Student: What is the starting design, and how does it sit on its target?

Tutor: It is a 70-residue minibinder against a putative pre-16S rRNA nuclease from Hippea. Every structure and outcome here is a computer prediction, untested by experiment.

Student: For the target I have: MRILGIDYGTKKIGIAISDETNTIALPHGVIDTDGEYLDKIKEIVKKNKITRIVVGMPITLKGEKGKRALETEDFINELACKIENIEIVEWDERLSTRFSERILNKANVKGRKNKKKVIDKIAATFILQGYLDSLI

For the starting binder I have: DSDKRRRRIVYSSPEVKKLYLDLKKKHPDDAAVVWAFALETYKKRGLTREQVLEFVRSYVEFLIEEEAKQ

Backbone model:
């Protein structure tokens, strides 16, 4: 049984899936935020025997829920309606920043722009790994 | 020690070696991130050879899929 990580955006949704022992997050794909994204997520859940979905919550540095957080909450509500009997967990994205910066520094990725490109590409993987690490 | 372990894992599997070298050629930042991610997770959680291979394969497949959409 595996755990699904989601980085929700109004244009694109990032997807990561844990390995079968829930130890390491695996980048899986990016889907467009179109009229079919809920059906695509439901298919991923079924195909990969997902038992839990972790959704990154974009909370501001001041600890407030802005427009992005509200859009993410709406997405979570739609997801819960579409996929029955699935546990959905919100994950504060600020808890993954330290790990992602450590990885980028160790990888010697130079410059804020290049770091942002990598972070944006695999944000769901960083979110999911942060959650997996929290389970001990 | 961690660089030595990375080298042993990559070059002990011809399939992973090819995937990693292809990745490094086309996406050097991602190749470096793959190893940093795997090594930090290994230090924190422990990982088998098969889990590292699965992670490398998944990352490469992810990038190929994203390139195919362009």
């Amino acid at each position: 049984m595996r755990i699904l990580g989601i980085d929700y955006g109004t244009k694109k949704i990032g997807i990561a899936i844990s390995d079968e022992t829930n130890t390491i997050a695996l980048p899986h794909g990016v889907i467009d935020t179109d009229g079919e994204y809920l059906d695509k997520i439901k298919e991923i859940v079924k195909k990969n025997k997902i038992t839990r979905i972790v959704v990154g919550m974009p909370i501001t540095l001041k600890g407030e829920k802005g427009k992005r957080a509200l859009e993410t909450e709406d997405f979570i509500n739609e997801l819960a309606c579409k996929i029955e009997n699935i546990e959905i967990v919100e994950w504060d994205e600020r808890l993954s920043t330290r790990f992602s910066e450590r990885i980028l520094n160790k990888a010697n990725v130079k410059g804020r722009k290049n770091k942002k490109k990598v972070i944006d590409k695999i944000a769901a993987t960083f979110i999911l790994q942060g959650y997996l690490d929290s389970l001990i | 020690d961690s660089d030595k372990r990375r080298r042993r894992i990559v070059y002990s599997s011809p399939e992973v070696k090819k995937l990693y070298l292809d990745l490094k050629k086309k996406h050097p930042d991602d190749a470096a991130v793959v190893w940093a991610f795997a090594l930090e997770t290994y230090k924190k959680r422990g990982l088998t050879r098969e889990q590292v291979l699965e992670f490398v394969r998944s990352y490469v497949e992810f990038l190929i899929e994203e390139e195919a959409k362009q």

Tutor: The binder lies against the target through helices 3 and 4. Helix 3 faces the target's helices around I103, V118 and F126, and reaches the loop holding T23. Helix 4 runs along the target's strand residues from L26 to V30. Salt bridges and hydrogen bonds border the nonpolar contacts. Each step is compared with the reference, the best design so far.

Student: What does D30Y do?

Tutor: It is computed to be favorable, so Y30 enters the reference. In helix 3, the binder's D30 forms a salt bridge with the target's K121. Tyrosine gives that up and rests against target V118 and K121, while binder Y59 gains a hydrogen bond to the backbone of target A25. Covering valine and the lysine's hydrocarbon stem may be worth more than an exposed charge pair.

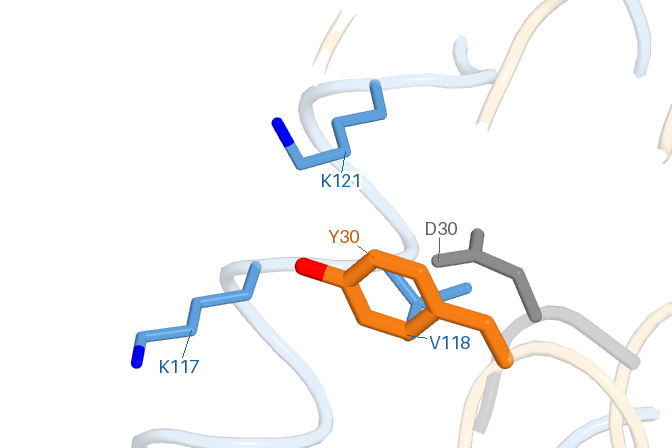
D30Y beside target K117, V118 and K121, with the old side chain gray, the new one orange and the target's residues blue. These views use one predicted model apiece and draw its polar contacts as dashes; the text counts only contacts that most of the models share.

Student: And F37R+Y59H+E67D?

Tutor: Predicted affinity is about the same, and the reference stays. In helix 3, F37 meets target F99, I103, F126 and Q129. Arginine keeps I103 and F126 and adds hydrogen bonds to target T125. In helix 4, H59 retains only target P27 from tyrosine's broad footprint, and D67 loses the salt bridge to target K121. Gains may offset losses, but the mutations cannot be judged separately.

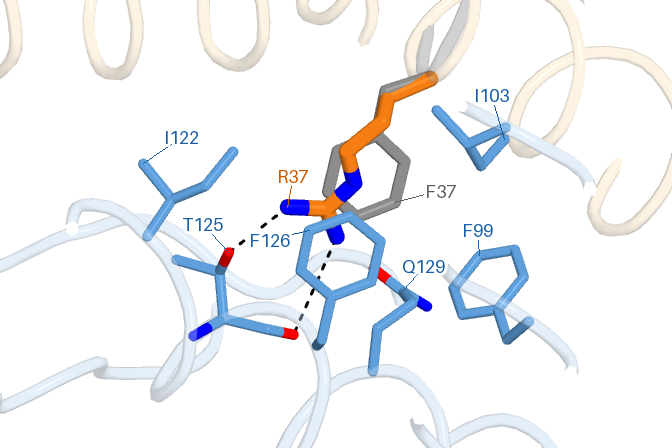
F37R among target F99, I103, T125, F126 and Q129.

Student: How about E54I?

Tutor: It scores level with the reference and is not kept. The binder's E54, in helix 4, touches target L26 and lies near the similarly charged D19. Isoleucine keeps the L26 contact and removes the charge, which suggests the repulsion costs little.

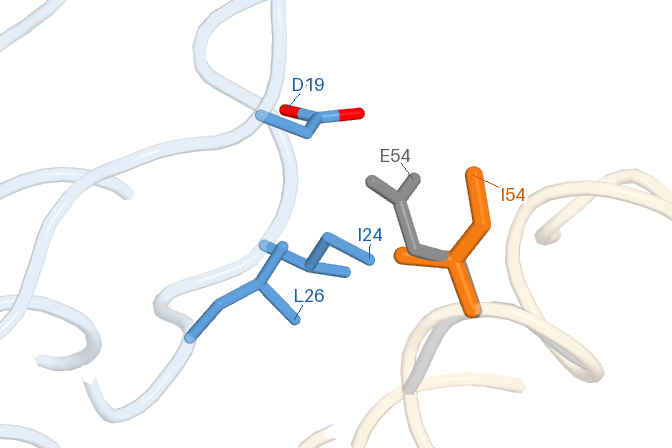
E54I near target D19, I24 and L26.

Student: What comes of R45F+F62H+E66Q?

Tutor: That variant is expected to be a far weaker binder. In the reference, R45 of helix 3 hydrogen-bonds to the backbone of target T23 and pairs with D133. In helix 4, F62 covers target P27, G29, V30 and I122, while E66 only grazes the target. The variant has no reliable placement, so its contacts are unknown. Losing arginine's charge or phenylalanine's nonpolar face could each contribute.

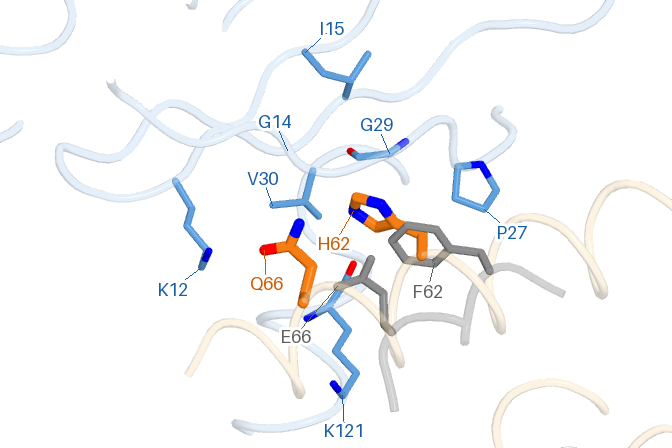
F62H+E66Q laid onto the earlier design's pose, near target P27, G29, V30 and K121.

Student: What about A36L+R45Q+L47R?

Tutor: It scores far below the reference. In helix 3, L36 adds target I103 to alanine's contacts with K106 and A107. Q45 loses the links to target T23 and D133, and just brushes I136. Loop residue 47 stays against target I24 and, as arginine, takes over those links. Perhaps they are worth less from there, or the larger residue at 36 fits poorly.

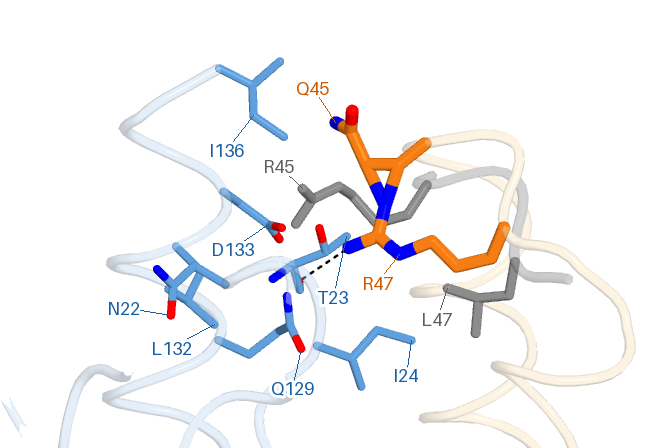
R45Q+L47R near target T23, I24, D133 and I136.

Student: What happens with E66A?

Tutor: Predicted affinity is essentially unchanged, so the reference keeps E66. The glutamate only skims target V30 and K121, and alanine still skims K121. This side chain appears to contribute little.

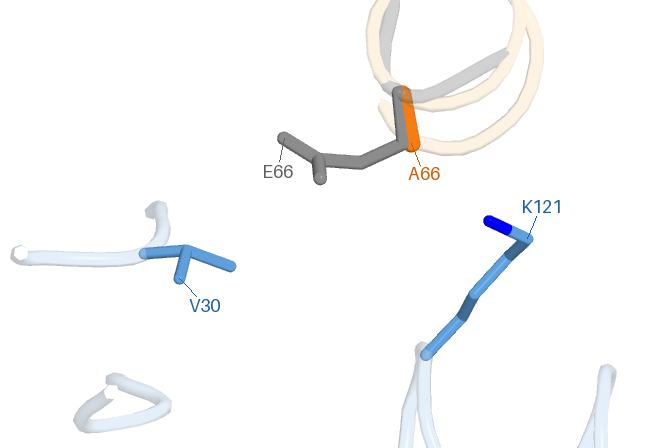
E66A beside target V30 and K121.

Student: And L63P?

Tutor: It is predicted to impair binding severely. The binder's L63 leans on target K121, which proline hardly reaches, and binder Y30 loses target V118. Proline lacks the backbone hydrogen that a helix needs for its hydrogen bonding, so it probably distorts helix 4 as well.

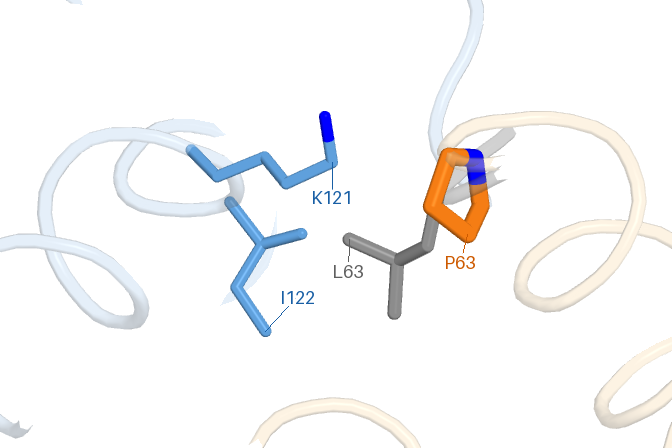
L63P next to target K121 and I122.

Student: How does Y59K+F62V+E66D fare?

Tutor: It is computed to be highly unfavorable, and no dependable pose emerges. The reference's Y59 spans target A25, L26, P27, I122 and T125, hydrogen-bonding to A25 and T125, with F62 covering the adjoining patch. Exchanging both rings for a charged chain and a small branched one plausibly strips helix 4 of its grip, though no single mutation can be blamed.

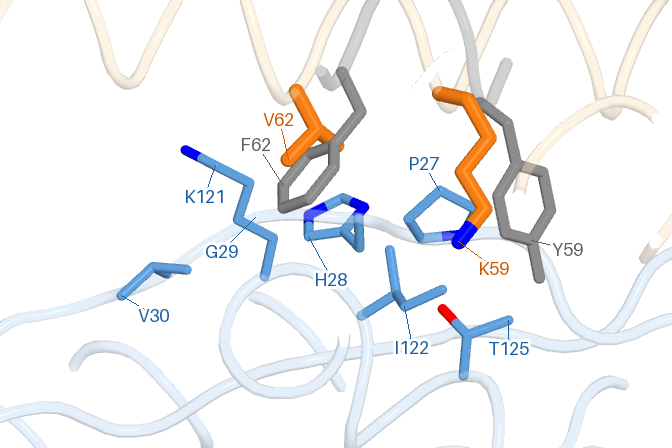
Y59K+F62V near target P27, G29, V30, I122 and T125.

Student: What does Y11F+E40D+S58G do?

Tutor: Predicted affinity is higher, and all three mutations join Y30 in the reference. Position 11, in helix 1, has no lasting target contact either way. In helix 3, D40 keeps glutamate's contact with target I103 and its salt bridge to K106, and adds one to R102. In helix 4, S58 touches target L26, whereas glycine only grazes P27. The shorter acid may suit this basic patch, but the credit belongs to the set.

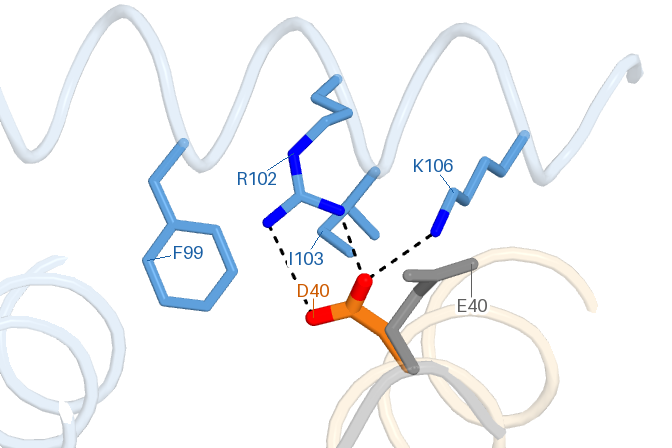
E40D beside target F99, R102, I103 and K106.

Student: What about R45E?

Tutor: It scores far below the new reference, with no trustworthy placement on the target. The binder's R45 touches target T23 and I136, bonds to the T23 backbone and pairs with D133. Glutamate cannot donate that hydrogen bond and would bring negative charge toward D133, a likely reason for the drop.

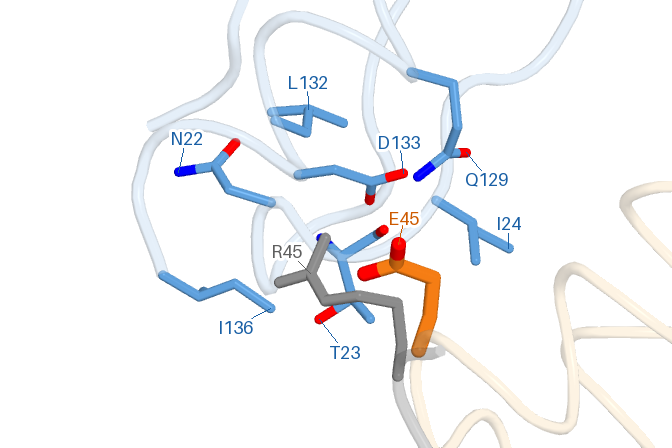
R45E laid onto the earlier design's pose, near target T23, D133 and I136.

Student: And F37N+K44R+Q70W?

Tutor: This combination is expected to be a weaker binder. Of phenylalanine's partners on the target, N37 keeps only I103. Nearby, R44 preserves lysine's salt bridge to target D133, stays close to the positive R102 and adds F99. The binder's terminal residue 70 hardly meets target K121 in either form. The smaller footprint at 37 is a plausible cause, though it is not isolated.

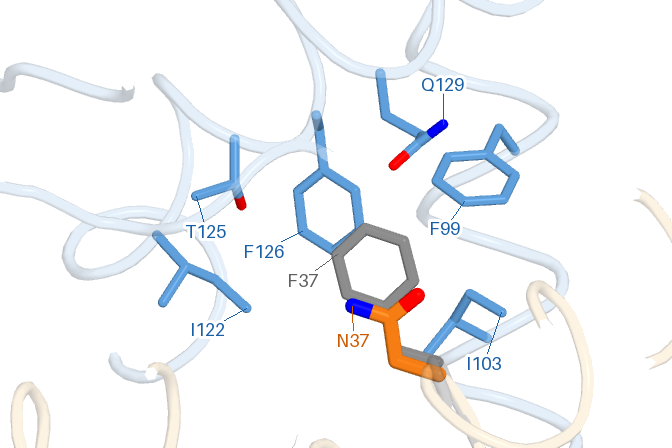
F37N among target F99, I103, F126 and Q129.

Student: How does F62M turn out?

Tutor: Predicted affinity is much lower. Methionine still reaches target P27 and G29 but loses V30 and I122. Being nonpolar is apparently not enough: a broad, rigid ring seems to bridge the target's strand and helix better than a flexible chain does.

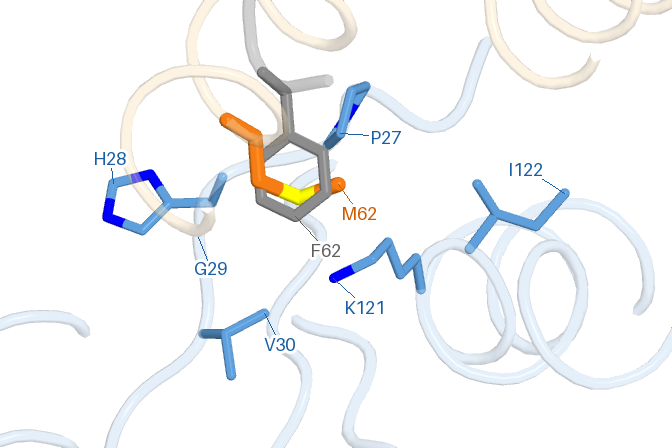
F62M near target P27, G29, V30 and I122.

Student: What is the result of R45Y?

Tutor: It is computed to be strongly unfavorable. Tyrosine touches target T23 and hydrogen-bonds to D133, but the salt bridge, the bond to the T23 backbone and the I136 contact all go. A neutral hydrogen bond seems a poor substitute for arginine's charged, many-sided hold.

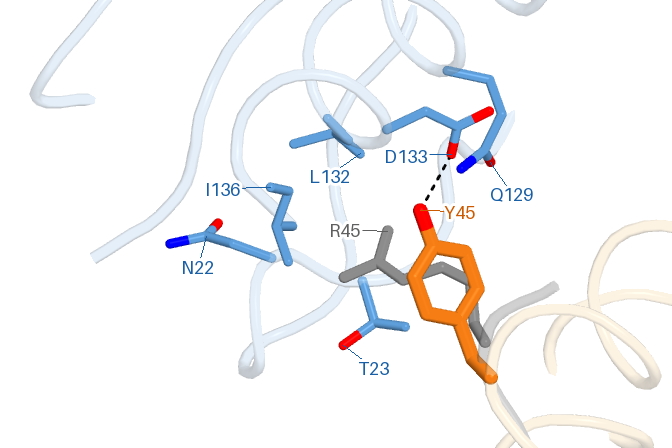
Close-up of R45Y with target T23, D133 and I136.

Student: And Y30H?

Tutor: It scores below the reference. Histidine keeps tyrosine's contact with target V118 and also meets K121, so the local contacts do not explain the decline. Binder Y59 does lose the bond to target A25 that appeared with Y30, so the larger ring may help seat the whole binder.

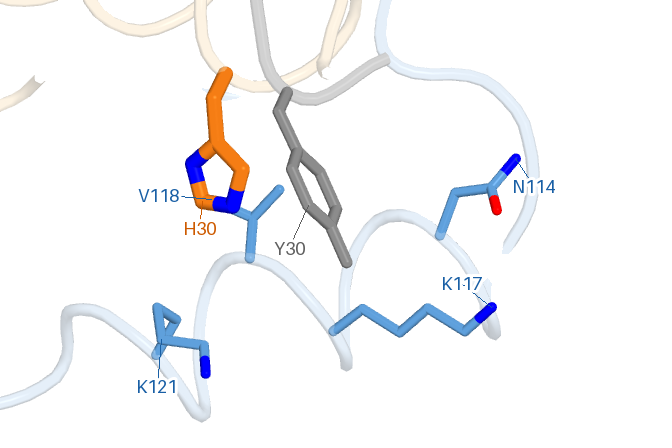
Y30H beside target K117, V118 and K121.

Student: What does F37M do?

Tutor: It is predicted to impair binding greatly. Methionine holds on to target I103, F126 and Q129 but loses F99, and binder Y59 comes away from target A25 and L26. The earlier R37 variant also lacked F99 yet held level, so that loss is probably not the whole explanation. Arginine's bonds to target T125, or its companion mutations, may have compensated.

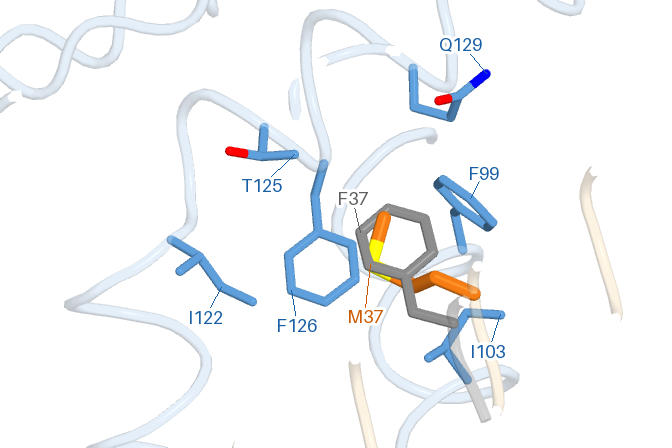
F37M among target F99, I103, F126 and Q129.

Student: How about Q51N?

Tutor: The variant is expected to be a much weaker binder. In helix 4, Q51 hydrogen-bonds to target D19 and T21. Asparagine carries the same amide on a chain one carbon shorter, makes neither bond, and merely brushes target D19 and I24. Reach seems to be the difference.

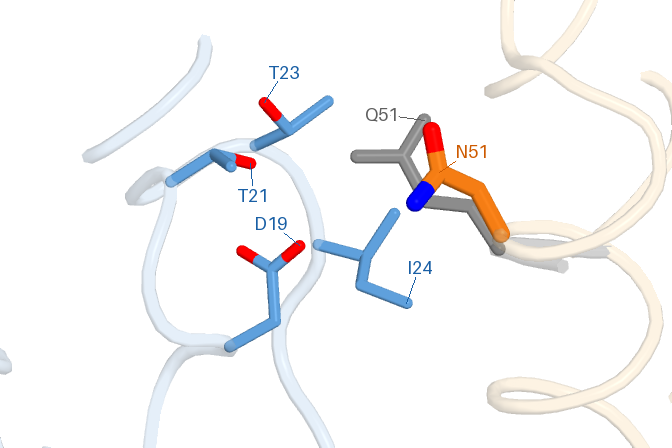
Q51N near target D19, T21, T23 and I24.

Student: Which design is best overall?

Tutor: The one carrying Y11F+D30Y+E40D+S58G, whose predicted affinity is higher than the starting design's and whose modelled interface is confident.

Its sequence is: DSDKRRRRIVFSSPEVKKLYLDLKKKHPDYAAVVWAFALDTYKKRGLTREQVLEFVRGYVEFLIEEEAKQ

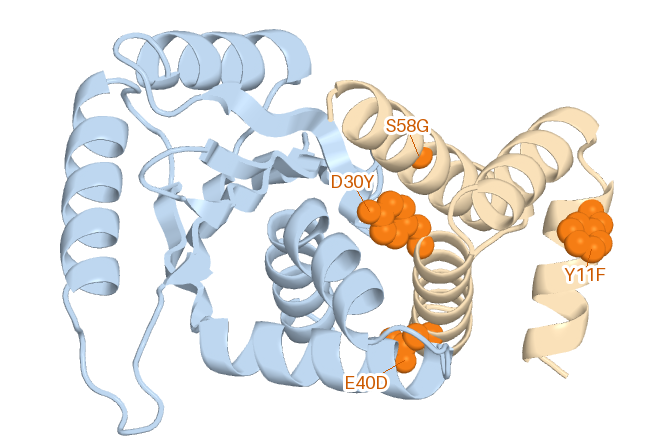
The whole final complex, with the target pale blue, the binder pale orange and the side chains that differ from the start as orange spheres.

Student: So what does this target want from a binder?

Tutor: The predictions favor large rings on its nonpolar surfaces: binder Y30 against target V118, F37 against F99, I103 and F126, and F62 across P27, V30 and I122. Binder Y59 also makes broad contact, although a variant with both H59 and R37 holds level, so those two sites may have other solutions.

At the polar edges, they favor charge and reach: binder R45 for the target's T23 backbone and D133, and Q51 for D19 and T21. Binder D40 complements target R102 and K106, with its benefit seen only alongside F11 and G58. Binder positions 54 and 66 each tolerate a nonpolar replacement.

They disfavor methionine at binder positions 37 and 62, histidine in place of Y30, a shorter amide at 51, proline at 63 within helix 4, and an acidic or aromatic residue in place of R45.